User: The target is endoribonuclease YbeY from a Chloroflexota bacterium, possibly just one domain: MPSLANSSAAADAPARADGAACLQIQVGEGLPLPRRLGRLVDPIAAAVHDSTRMSGVVALRATDDDEMTRLNGAFAGKPGATDVLAFPSGNPDCPGDVAISLERVRSQAVAFGHGIEREFGYLLTHALLHLAGFGHGDDAEQRQMRRVEESVMAAVGLARDHKPVR

The starting design is an 80-residue minibinder: MAKPVSYIEMFLIFEKAVKEGDTDQLLELVHKGEEAGLWTVRLKIKEGVFEVEASKKEAKKFVKILKNSFPGVKFEEVKE

A model of the two together, with the target as the first chain:
């Protein structure tokens, strides 16, 4: 008769230690982040740290298109809303901040034919890589950034099964 | 872990303070930026002048963003 009274327990992972050796994302004021998206924040931060060695605290603001229009105009000098905005701080303990439009997450998930978890995860990863110093000024930089993005997405279980256009 | 400095959050606080005419919020924002080392506000006191210097490039960009976004507000740069 099988008994599981004392199966060998997997070693408990230690609780996440406080420290500047990791990347943490603090969700600030703004729109509440739906729980299904909020669960992705820490895993994505860990995967980005593993890929880039960027560490410290990043502020994340979930927002809407009206606010993003004002932010995009002020920070990027461009009319209209955008899906994500990142602004470096110049402080290695706090690499910068990110704003993401939840309206754009929803509309782009529909347009690309995937779930909002994958769309949000991609936009957050993209913004964090910009804070880590990745660019897309030339083809080599774009390929490197996309490769790291795909590595992060795969690490958190969000790799695409289909090939949406980006 | 200390709260991160968020230029986006500071911009939104500044925007609200300007719309409401709330000078206390504007002064608080200046103080927060100074505490975080984003800019230096030099208070000339006979003794105890404290200057905290950090990278100012991003803070200079942010001040330009504020100036462009709120042209009715007067800004004076602190000399370095």
């Amino acid at each position: 008769m099988p008994s599981l009274a004392n199966s060998s327990a997997a070693a408990d992972a230690p609780a996440r230690a406080d420290g500047a050796a990791c990347l943490q994302i603090q969700v600030g004021e703004g729109l509440p982040l739906p729980r299904r998206l909020g669960r992705l924040v820490d895993p994505i931060a860990a995967a980005v740290h593993d890929s880039t060695r960027m560490s410290g605290v990043v502020a994340l603001r979930a927002t809407d298109d009206d606010e993003m229009t004002r932010l995009n105009g002020a920070f990027a000098g461009k009319p209209g809303a955008t899906d994500v905005l990142a602004f470096p701080s110049g402080n290695p303990d706090c690499p910068g901040d990110v704003a993401i439009s939840l309206e754009r997450v929803r509309s782009q998930a529909v347009a690309f034919g995937h779930g909002i978890e994958r769309e949000f995860g991609y936009l957050l990863t993209h913004a964090l890589l910009h804070l880590a110093g990745f660019g897309h000024g030339d083809d080599a930089e774009q390929r490197q950034m996309r490769r790291v993005e795909e590595s992060v997405m795969a690490a958190v279980g969000l790799a695409r099964d289909h090939k949406p256009v980006r | 872990m200390a709260k991160p400095v968020s230029y986006i959050e500071m911009f939104l606080i500044f925007e609200k303070a300007v719309k409401e005419g709330d000078t206390d919020q504007l002064l608080e924002l200046v103080h927060k930026g100074e505490e975080a080392g984003l800019w230096t506000v030099r208070l000339k006191i006979k003794e105890g002048v404290f200057e905290v210097e950090a990278s100012k490039k991003e803070a200079k960009k942010f001040v330009k963003i504020l100036k462009n976004s709120f042209p009715g507000v007067k800004f004076e740069e602190v000399k370095e």

What is the site like?

Advisor: The target presents helical residues Glu67, Leu71, Ala74 and Phe75, strand residues including Arg61, Leu85, Phe87, Pro88 and Asp97 to Ala99, and a loop from Ser89 to Asn91. The binder meets it mainly with two helices. All structures and binding effects here are computed, not measured.

User: The first trial makes the binder replacements Pro4→Lys, Val41→Ile, Phe62→Tyr and Ile65→Val. Pro4 touches target Val57 and Cys94, Phe62 meets target Phe75, and Ile65 meets target Ala74, Phe75 and Phe87. Val41 has no lasting contact. How does this fare against the start?

Advisor: It is predicted to fare worse, so the start remains the current lead. Lys4 gains a salt bridge to target Asp97 and Tyr62 keeps its contact, but the shorter Val65 misses target Phe87. That lost packing may outweigh the new charge pair.

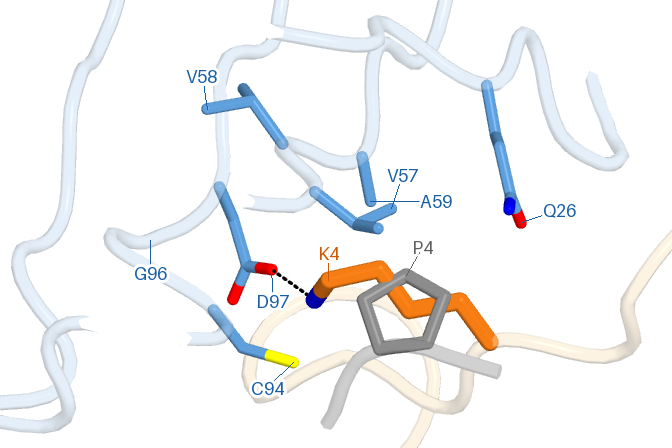
Pro4→Lys near target Val57, Cys94 and Asp97, with the old side chain gray, the new one orange and the target's residues blue. In every panel, a dashed line is a polar contact in that particular model; some don't hold up in repeat predictions, and the text doesn't count them.

User: Next come Ser6→Glu and Tyr7→Arg. Loop residue Ser6 and the backbone of Tyr7, in the first helix, hydrogen-bond to target Asp97. Tyr7 also lies against target Phe75, Phe87 and Ser89. Weaker or stronger?

Advisor: Much weaker, by prediction, with no reliable placement of the binder. Glu6 might repel target Asp97, while Arg7 would bring charge to an aromatic patch.

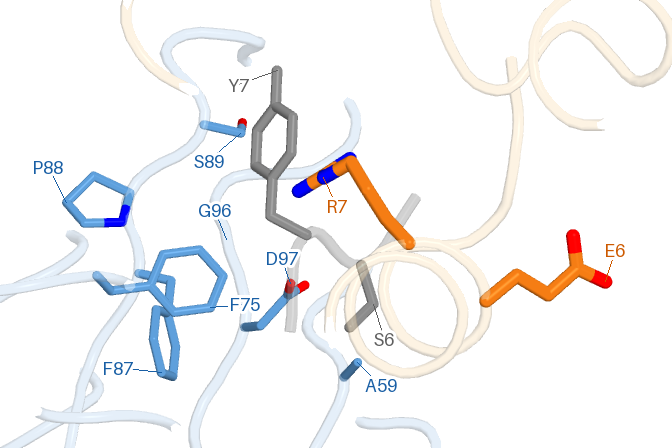
Ser6→Glu and Tyr7→Arg near target Phe75, Phe87 and Asp97.

User: Consider Ile8→Phe, Phe11→Tyr, Glu53→Lys and Glu58→Gln. In the first helix, Ile8 touches target Leu71, Phe75 and Asp97, and Phe11 touches target Leu71, Ala74 and Phe75. Glu58, in the second helix, meets target Ser89 and Gly90; Glu53 makes no lasting contact. Might binding be poorer?

Advisor: No, it is expected to improve, and this becomes the current lead. Phe8 extends to target Leu85, Phe87, Val98 and Ala99, and Gln58 hydrogen-bonds to the backbone of target Pro88. Tyr11 loses target Leu71, and Ser6 loses its hydrogen bond. Better filling of a hydrophobic pocket plausibly helps, though no replacement is tested alone.

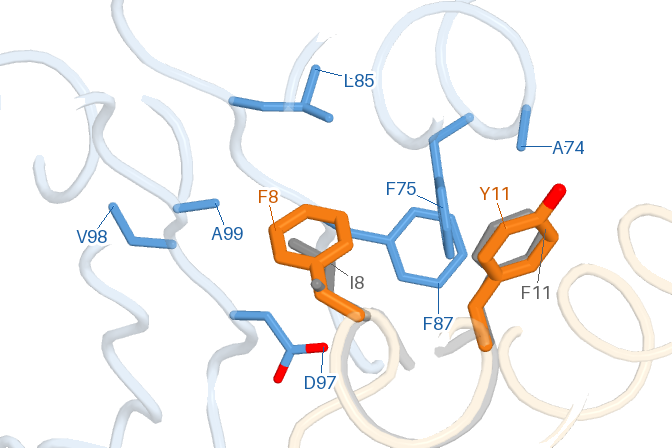
Ile8→Phe and Phe11→Tyr near target Phe75, Leu85, Phe87 and Val98.

User: Take Phe8→Ile, Tyr11→Leu, Leu12→Val and Ser69→Lys. Phe8 fills that pocket, Tyr11 covers target Ala74 and Phe75, Leu12 meets target Arg61, Glu67 and Leu71, and Ser69 grazes target Ala74. If I order this variant, should I expect better or worse binding?

Advisor: Far worse is the prediction, and no convincing complex emerges. Ile8 is workable in the start, so shrinking several neighboring side chains together may be the trouble.

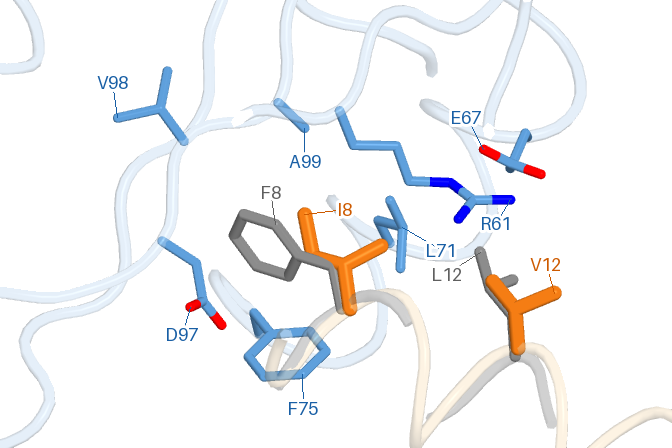
Phe8→Ile and Leu12→Val, overlaid on the earlier pose near target Arg61, Leu71 and Phe75.

User: With Tyr7→Leu and Phe8→Thr, the outgoing rings both touch target Phe75, Phe87 and Asp97. Is binding preserved?

Advisor: No, predicted binding is reduced. Leu7 loses target Phe87. Thr8 adds a hydrogen bond to target Asp97 but no longer reaches target Leu85, Val98 or Ala99. A polar contact seems a poor trade for that hydrophobic surface.

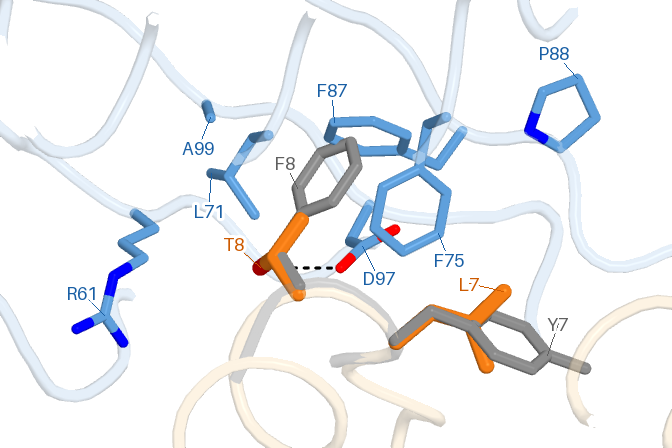
Tyr7→Leu and Phe8→Thr near target Leu71, Phe75, Phe87 and Asp97.

User: Phe8→Gln changes the pocket residue, and Glu15→Arg changes a first-helix residue that forms a salt bridge with target Arg70. Is the pair positive, negative or null for affinity?

Advisor: Strongly negative, the predictions suggest, leaving the binder's position uncertain. Gln8 would put a polar amide among hydrophobic groups, and Arg15 would face a like charge. Either could contribute.

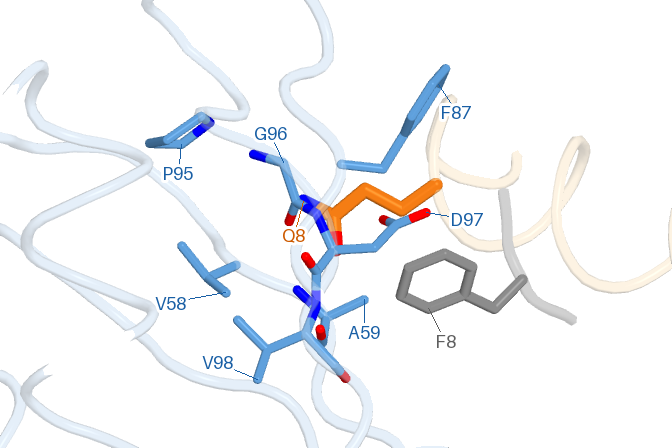
Phe8→Gln, overlaid on the earlier pose near target Phe87, Asp97 and Val98.

User: Lys61→Phe and Ser69→Tyr alter second-helix residues that only brush target Phe87 and Ala74, respectively. How does that fare?

Advisor: It is predicted to fare far worse, without a dependable docking arrangement. The rings may crowd the interface edge, but the old contacts offer little explanation.

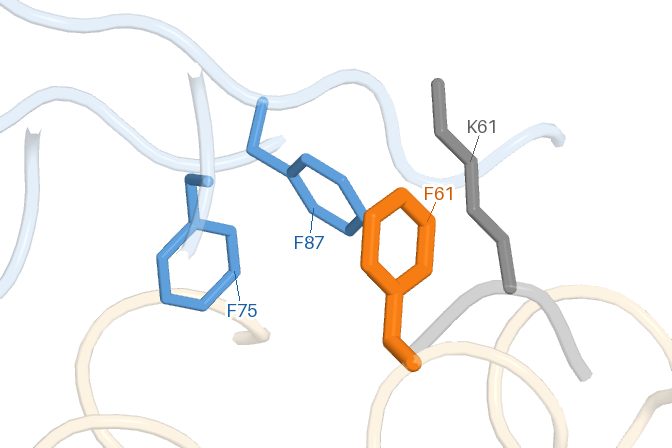
Lys61→Phe, overlaid on the earlier pose near target Phe75 and Phe87.

User: Now Phe8→Leu and Gln58→Phe. Phe8 occupies the pocket, while Gln58 touches target Ser89 and bonds to the backbone of target Pro88. Weaker or stronger?

Advisor: Much weaker, as modelled. Leu8 keeps target Leu71, Phe87 and Asp97 but loses the rest of the pocket and its backbone hydrogen bond. Phe58 still touches target Ser89 but cannot replace the amide's hydrogen bond. Lost packing and lost polar anchors probably add up.

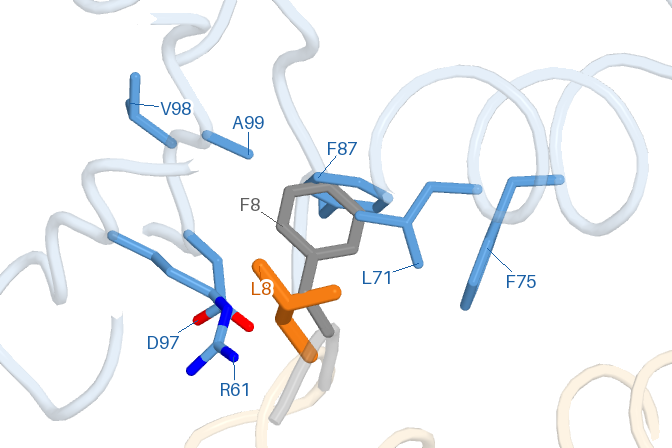
Phe8→Leu near target Leu71, Phe75, Phe87 and Asp97.

User: Phe8→Trp and Leu12→Tyr change the pocket residue and its neighbor a helical turn away, which touches target Arg61, Glu67 and Leu71. Might binding be poorer?

Advisor: No, it is expected to be far better, and this variant becomes the current lead. Trp8 gives up target Phe87 and the backbone bond to target Asp97, but reaches target Arg61 and hydrogen-bonds to the backbone of target Val98. Tyr12 adds a hydrogen bond to target Glu67. The binder shifts, and Tyr7 now bonds to the backbone of target Pro88. Tryptophan may suit this pocket because it combines a broad ring with an NH donor, although Tyr12 could share the credit.

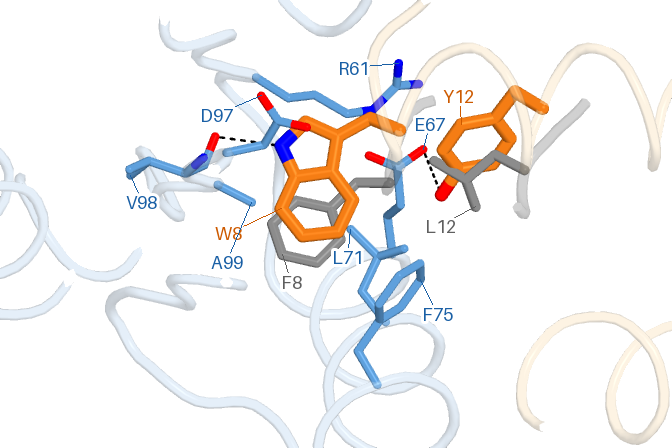
Phe8→Trp and Leu12→Tyr near target Arg61, Glu67, Leu71 and Val98.

User: Consider Met1→Leu, Tyr11→Glu, Ala54→Met and Ser55→Val. Met1 has no lasting contact, and Tyr11 covers target Leu71, Ala74 and Phe75. Strand residue Ala54 rests against target Ser89, to which loop residue Ser55 bonds backbone to backbone. Would ordering this get me a better or worse binder?

Advisor: A far worse one, by prediction, with no trustworthy bound structure. Glu11 would put charge against a hydrophobic surface, and bulkier residues at 54 and 55 might disturb the backbone pairing.

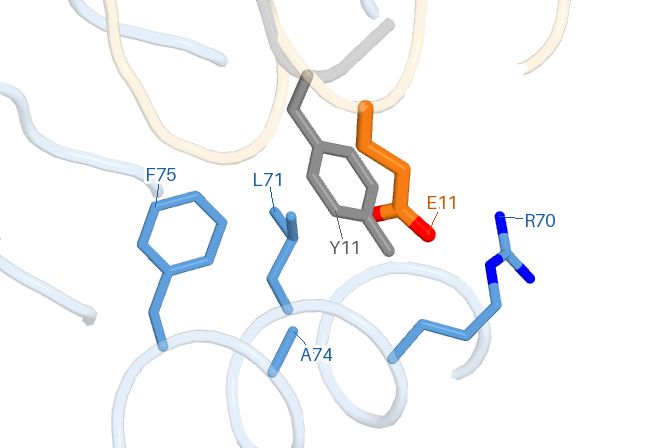
Tyr11→Glu, overlaid on the earlier pose near target Leu71, Ala74 and Phe75.

User: Next are Ser6→Tyr, Tyr11→Arg, Lys53→Gln and Ala54→Leu. Ser6 skims target Ala59 and Asp97, Tyr11 covers the target helix, Lys53's backbone bonds to target Asn91, and Ala54 meets target Ser89. Is binding preserved?

Advisor: No, computed binding drops sharply. Tyr6 rests against target Ala59, and Gln53 and Leu54 keep the old contacts, but Arg11 retains only target Phe75. Trp8 also loses its bond to target Val98. Losing the ring at 11 may loosen the whole helix.

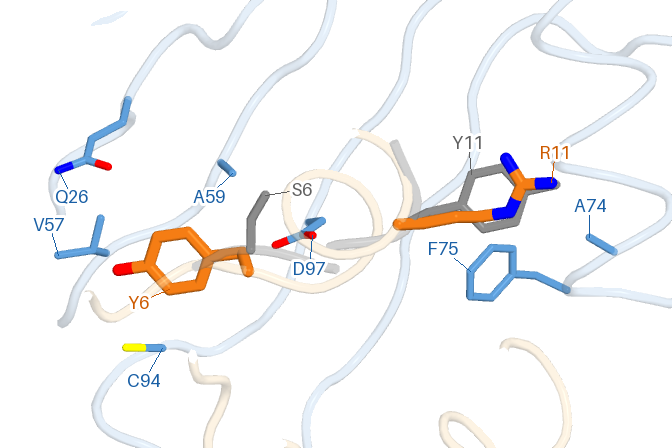
Ser6→Tyr and Tyr11→Arg near target Ala59, Ala74, Phe75 and Asp97.

User: Take Pro4→Glu, Tyr7→Phe, Trp8→Phe and Gln58→Ile. Pro4 now has no lasting contact, Tyr7 and Gln58 bond to the backbone of target Pro88, and Trp8 to that of target Val98. Positive, negative or null for affinity?

Advisor: Most likely strongly negative, according to the predictions. The new residues at 7, 8 and 58 still touch the target, but their side chains cannot donate those hydrogen bonds. The binder shifts, and residues 53 to 55 lose hold of the target loop. Hydrophobic contact alone apparently does not maintain this arrangement.

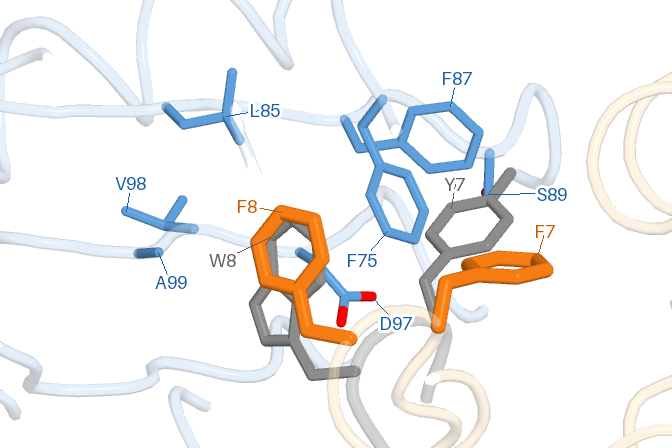
Tyr7→Phe and Trp8→Phe near target Phe75, Phe87, Asp97 and Val98.

User: With Ala54→Ser and Lys61→Phe, the old residues touch target Ser89 and Phe87, respectively. How does this fare?

Advisor: It is predicted to fare far worse. Phe61 keeps its contact, but the binder moves, Ser54 leaves target Ser89, and Tyr7 no longer rests against target Pro88. Both variants carrying Phe61 do badly, hinting that a ring fits poorly there, though neither isolates it.

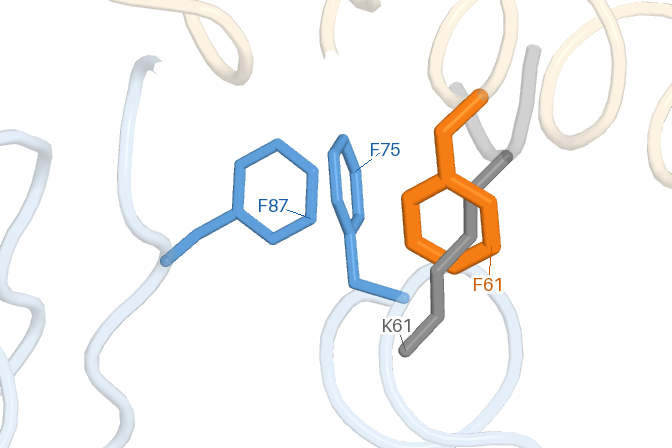
Lys61→Phe near target Phe75 and Phe87.

User: Lys3→Ala and Leu38→Phe both lie in loops. Lys3 has no lasting contact, and Leu38 touches target Asn91. Weaker or stronger?

Advisor: Much weaker, the models predict. Phe38 still meets target Asn91, and Ala3 grazes target Gln26. The contacts do not explain the drop.

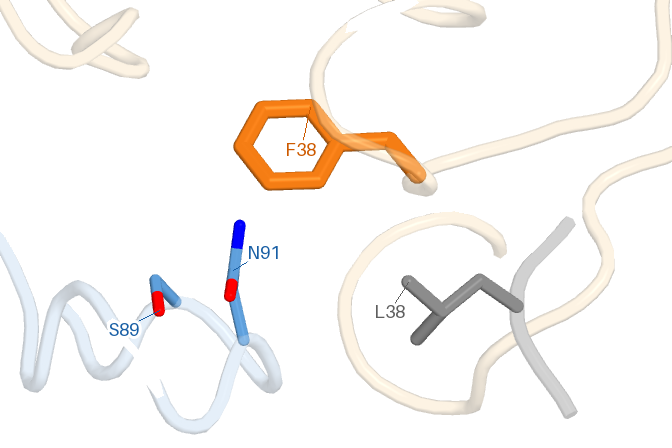
Leu38→Phe near target Ser89 and Asn91, with the old binder overlaid on the new pose.

User: Now Tyr7→Leu and Glu28→Arg. Tyr7 touches target Phe87, Ser89 and Asp97 and bonds to target Pro88; strand residue Glu28 has no lasting contact. Might binding be poorer?

Advisor: No, similar binding is expected, and the current lead stays. Leu7 loses target Pro88 but keeps target Phe87, Ser89 and the backbone bond to target Asp97. Trp8 loses its hydrogen bond while gaining target Phe87. Neither lost bond seems indispensable, and the earlier Leu7 variant may have suffered mainly from Thr8.

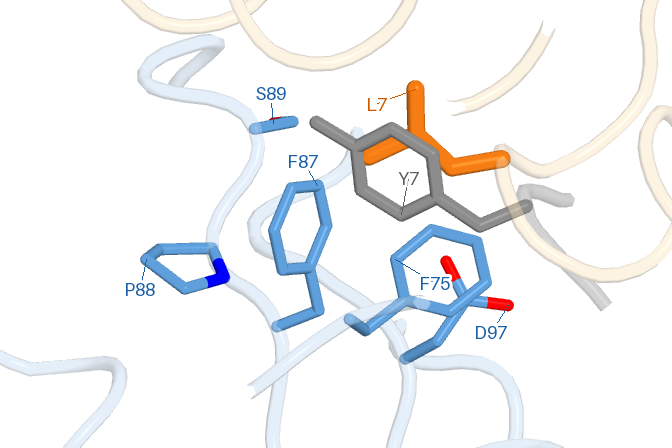
Tyr7→Leu near target Phe87, Pro88, Ser89 and Asp97.

User: Consider Tyr12→Phe and Lys67→Leu. Tyr12 touches target Arg61 and Leu71 and bonds to target Glu67. The binder's Lys67, in the second helix, has no lasting contact. Is this better or worse to order?

Advisor: Neither; predicted binding is about the same, so the current lead stays. Phe12 keeps the packing without the hydrogen bond, and Glu15 regains its salt bridge to target Arg70. The ring probably matters more than its hydroxyl.

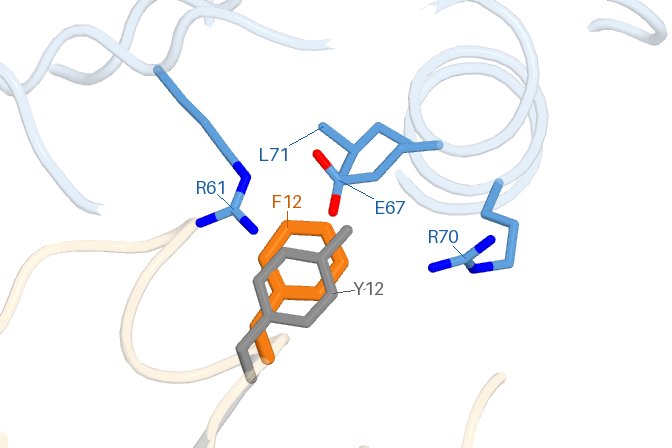
Tyr12→Phe near target Arg61, Glu67, Arg70 and Leu71.

User: Ala54→Glu and Lys61→Glu replace residues touching target Ser89 and Phe87, respectively. Is binding preserved?

Advisor: No, predicted binding is greatly reduced. Both contacts persist, but the binder shifts and Tyr7 no longer rests against target Pro88. Added negative charge may be unwelcome on the side of the site bearing target Asp97, though the contacts show no direct repulsion.

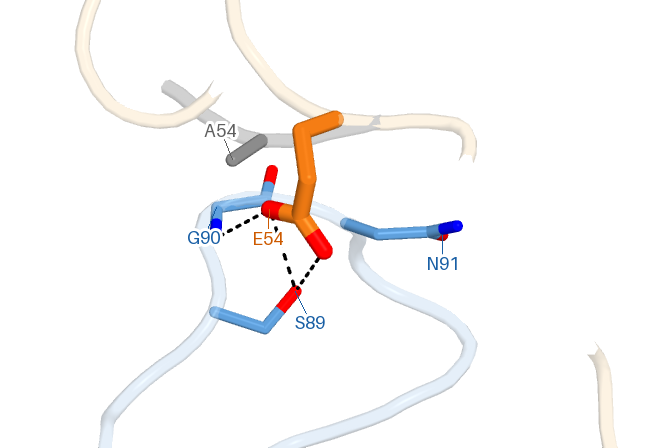
Ala54→Glu near target Ser89, Gly90 and Asn91.

User: Which design is best overall?

Advisor: The current lead, with Trp8, Tyr11, Tyr12, Lys53 and Gln58 differing from the start. It is predicted to bind far better than the start, through a confidently modelled interface.

Its sequence is: MAKPVSYWEMYYIFEKAVKEGDTDQLLELVHKGEEAGLWTVRLKIKEGVFEVKASKKQAKKFVKILKNSFPGVKFEEVKE

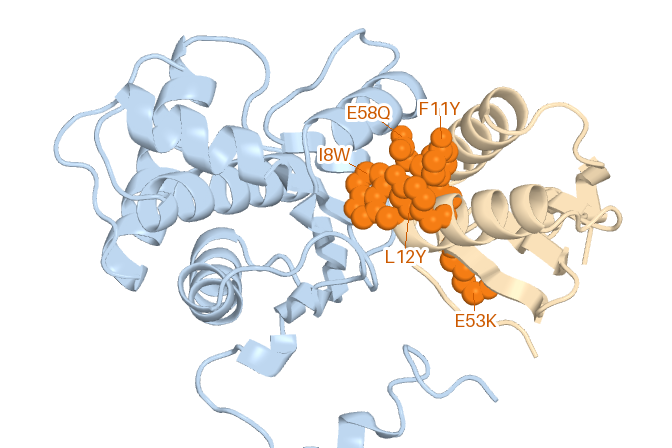
The whole final complex, with the target pale blue, the binder pale orange and side chains that differ from the start as orange spheres.

User: What does this target want from a binder?

Advisor: The predictions favor an aromatic face on the first helix. Position 8 does best as tryptophan, filling the pocket around target Leu71, Phe75, Leu85 and Val98. Position 11 favors a ring over target Ala74 and Phe75, and position 12 takes tyrosine or phenylalanine beside target Arg61 and Glu67. Position 7 accepts tyrosine or, alongside Trp8, leucine, with its backbone bonded to target Asp97.

On the second helix, the favored design keeps Phe62 and Ile65 against the hydrophobic patch and the Gln58 amide at target Pro88. Residues 53 to 55 hold the target loop, largely through their backbone.

The predictions disfavor smaller or polar residues at 8, charges at 7 or 11, hydrophobic residues at 58, and the replacements tried for Leu38, Ala54 and Lys61. Since every trial combines replacements, each single-position preference remains an inference.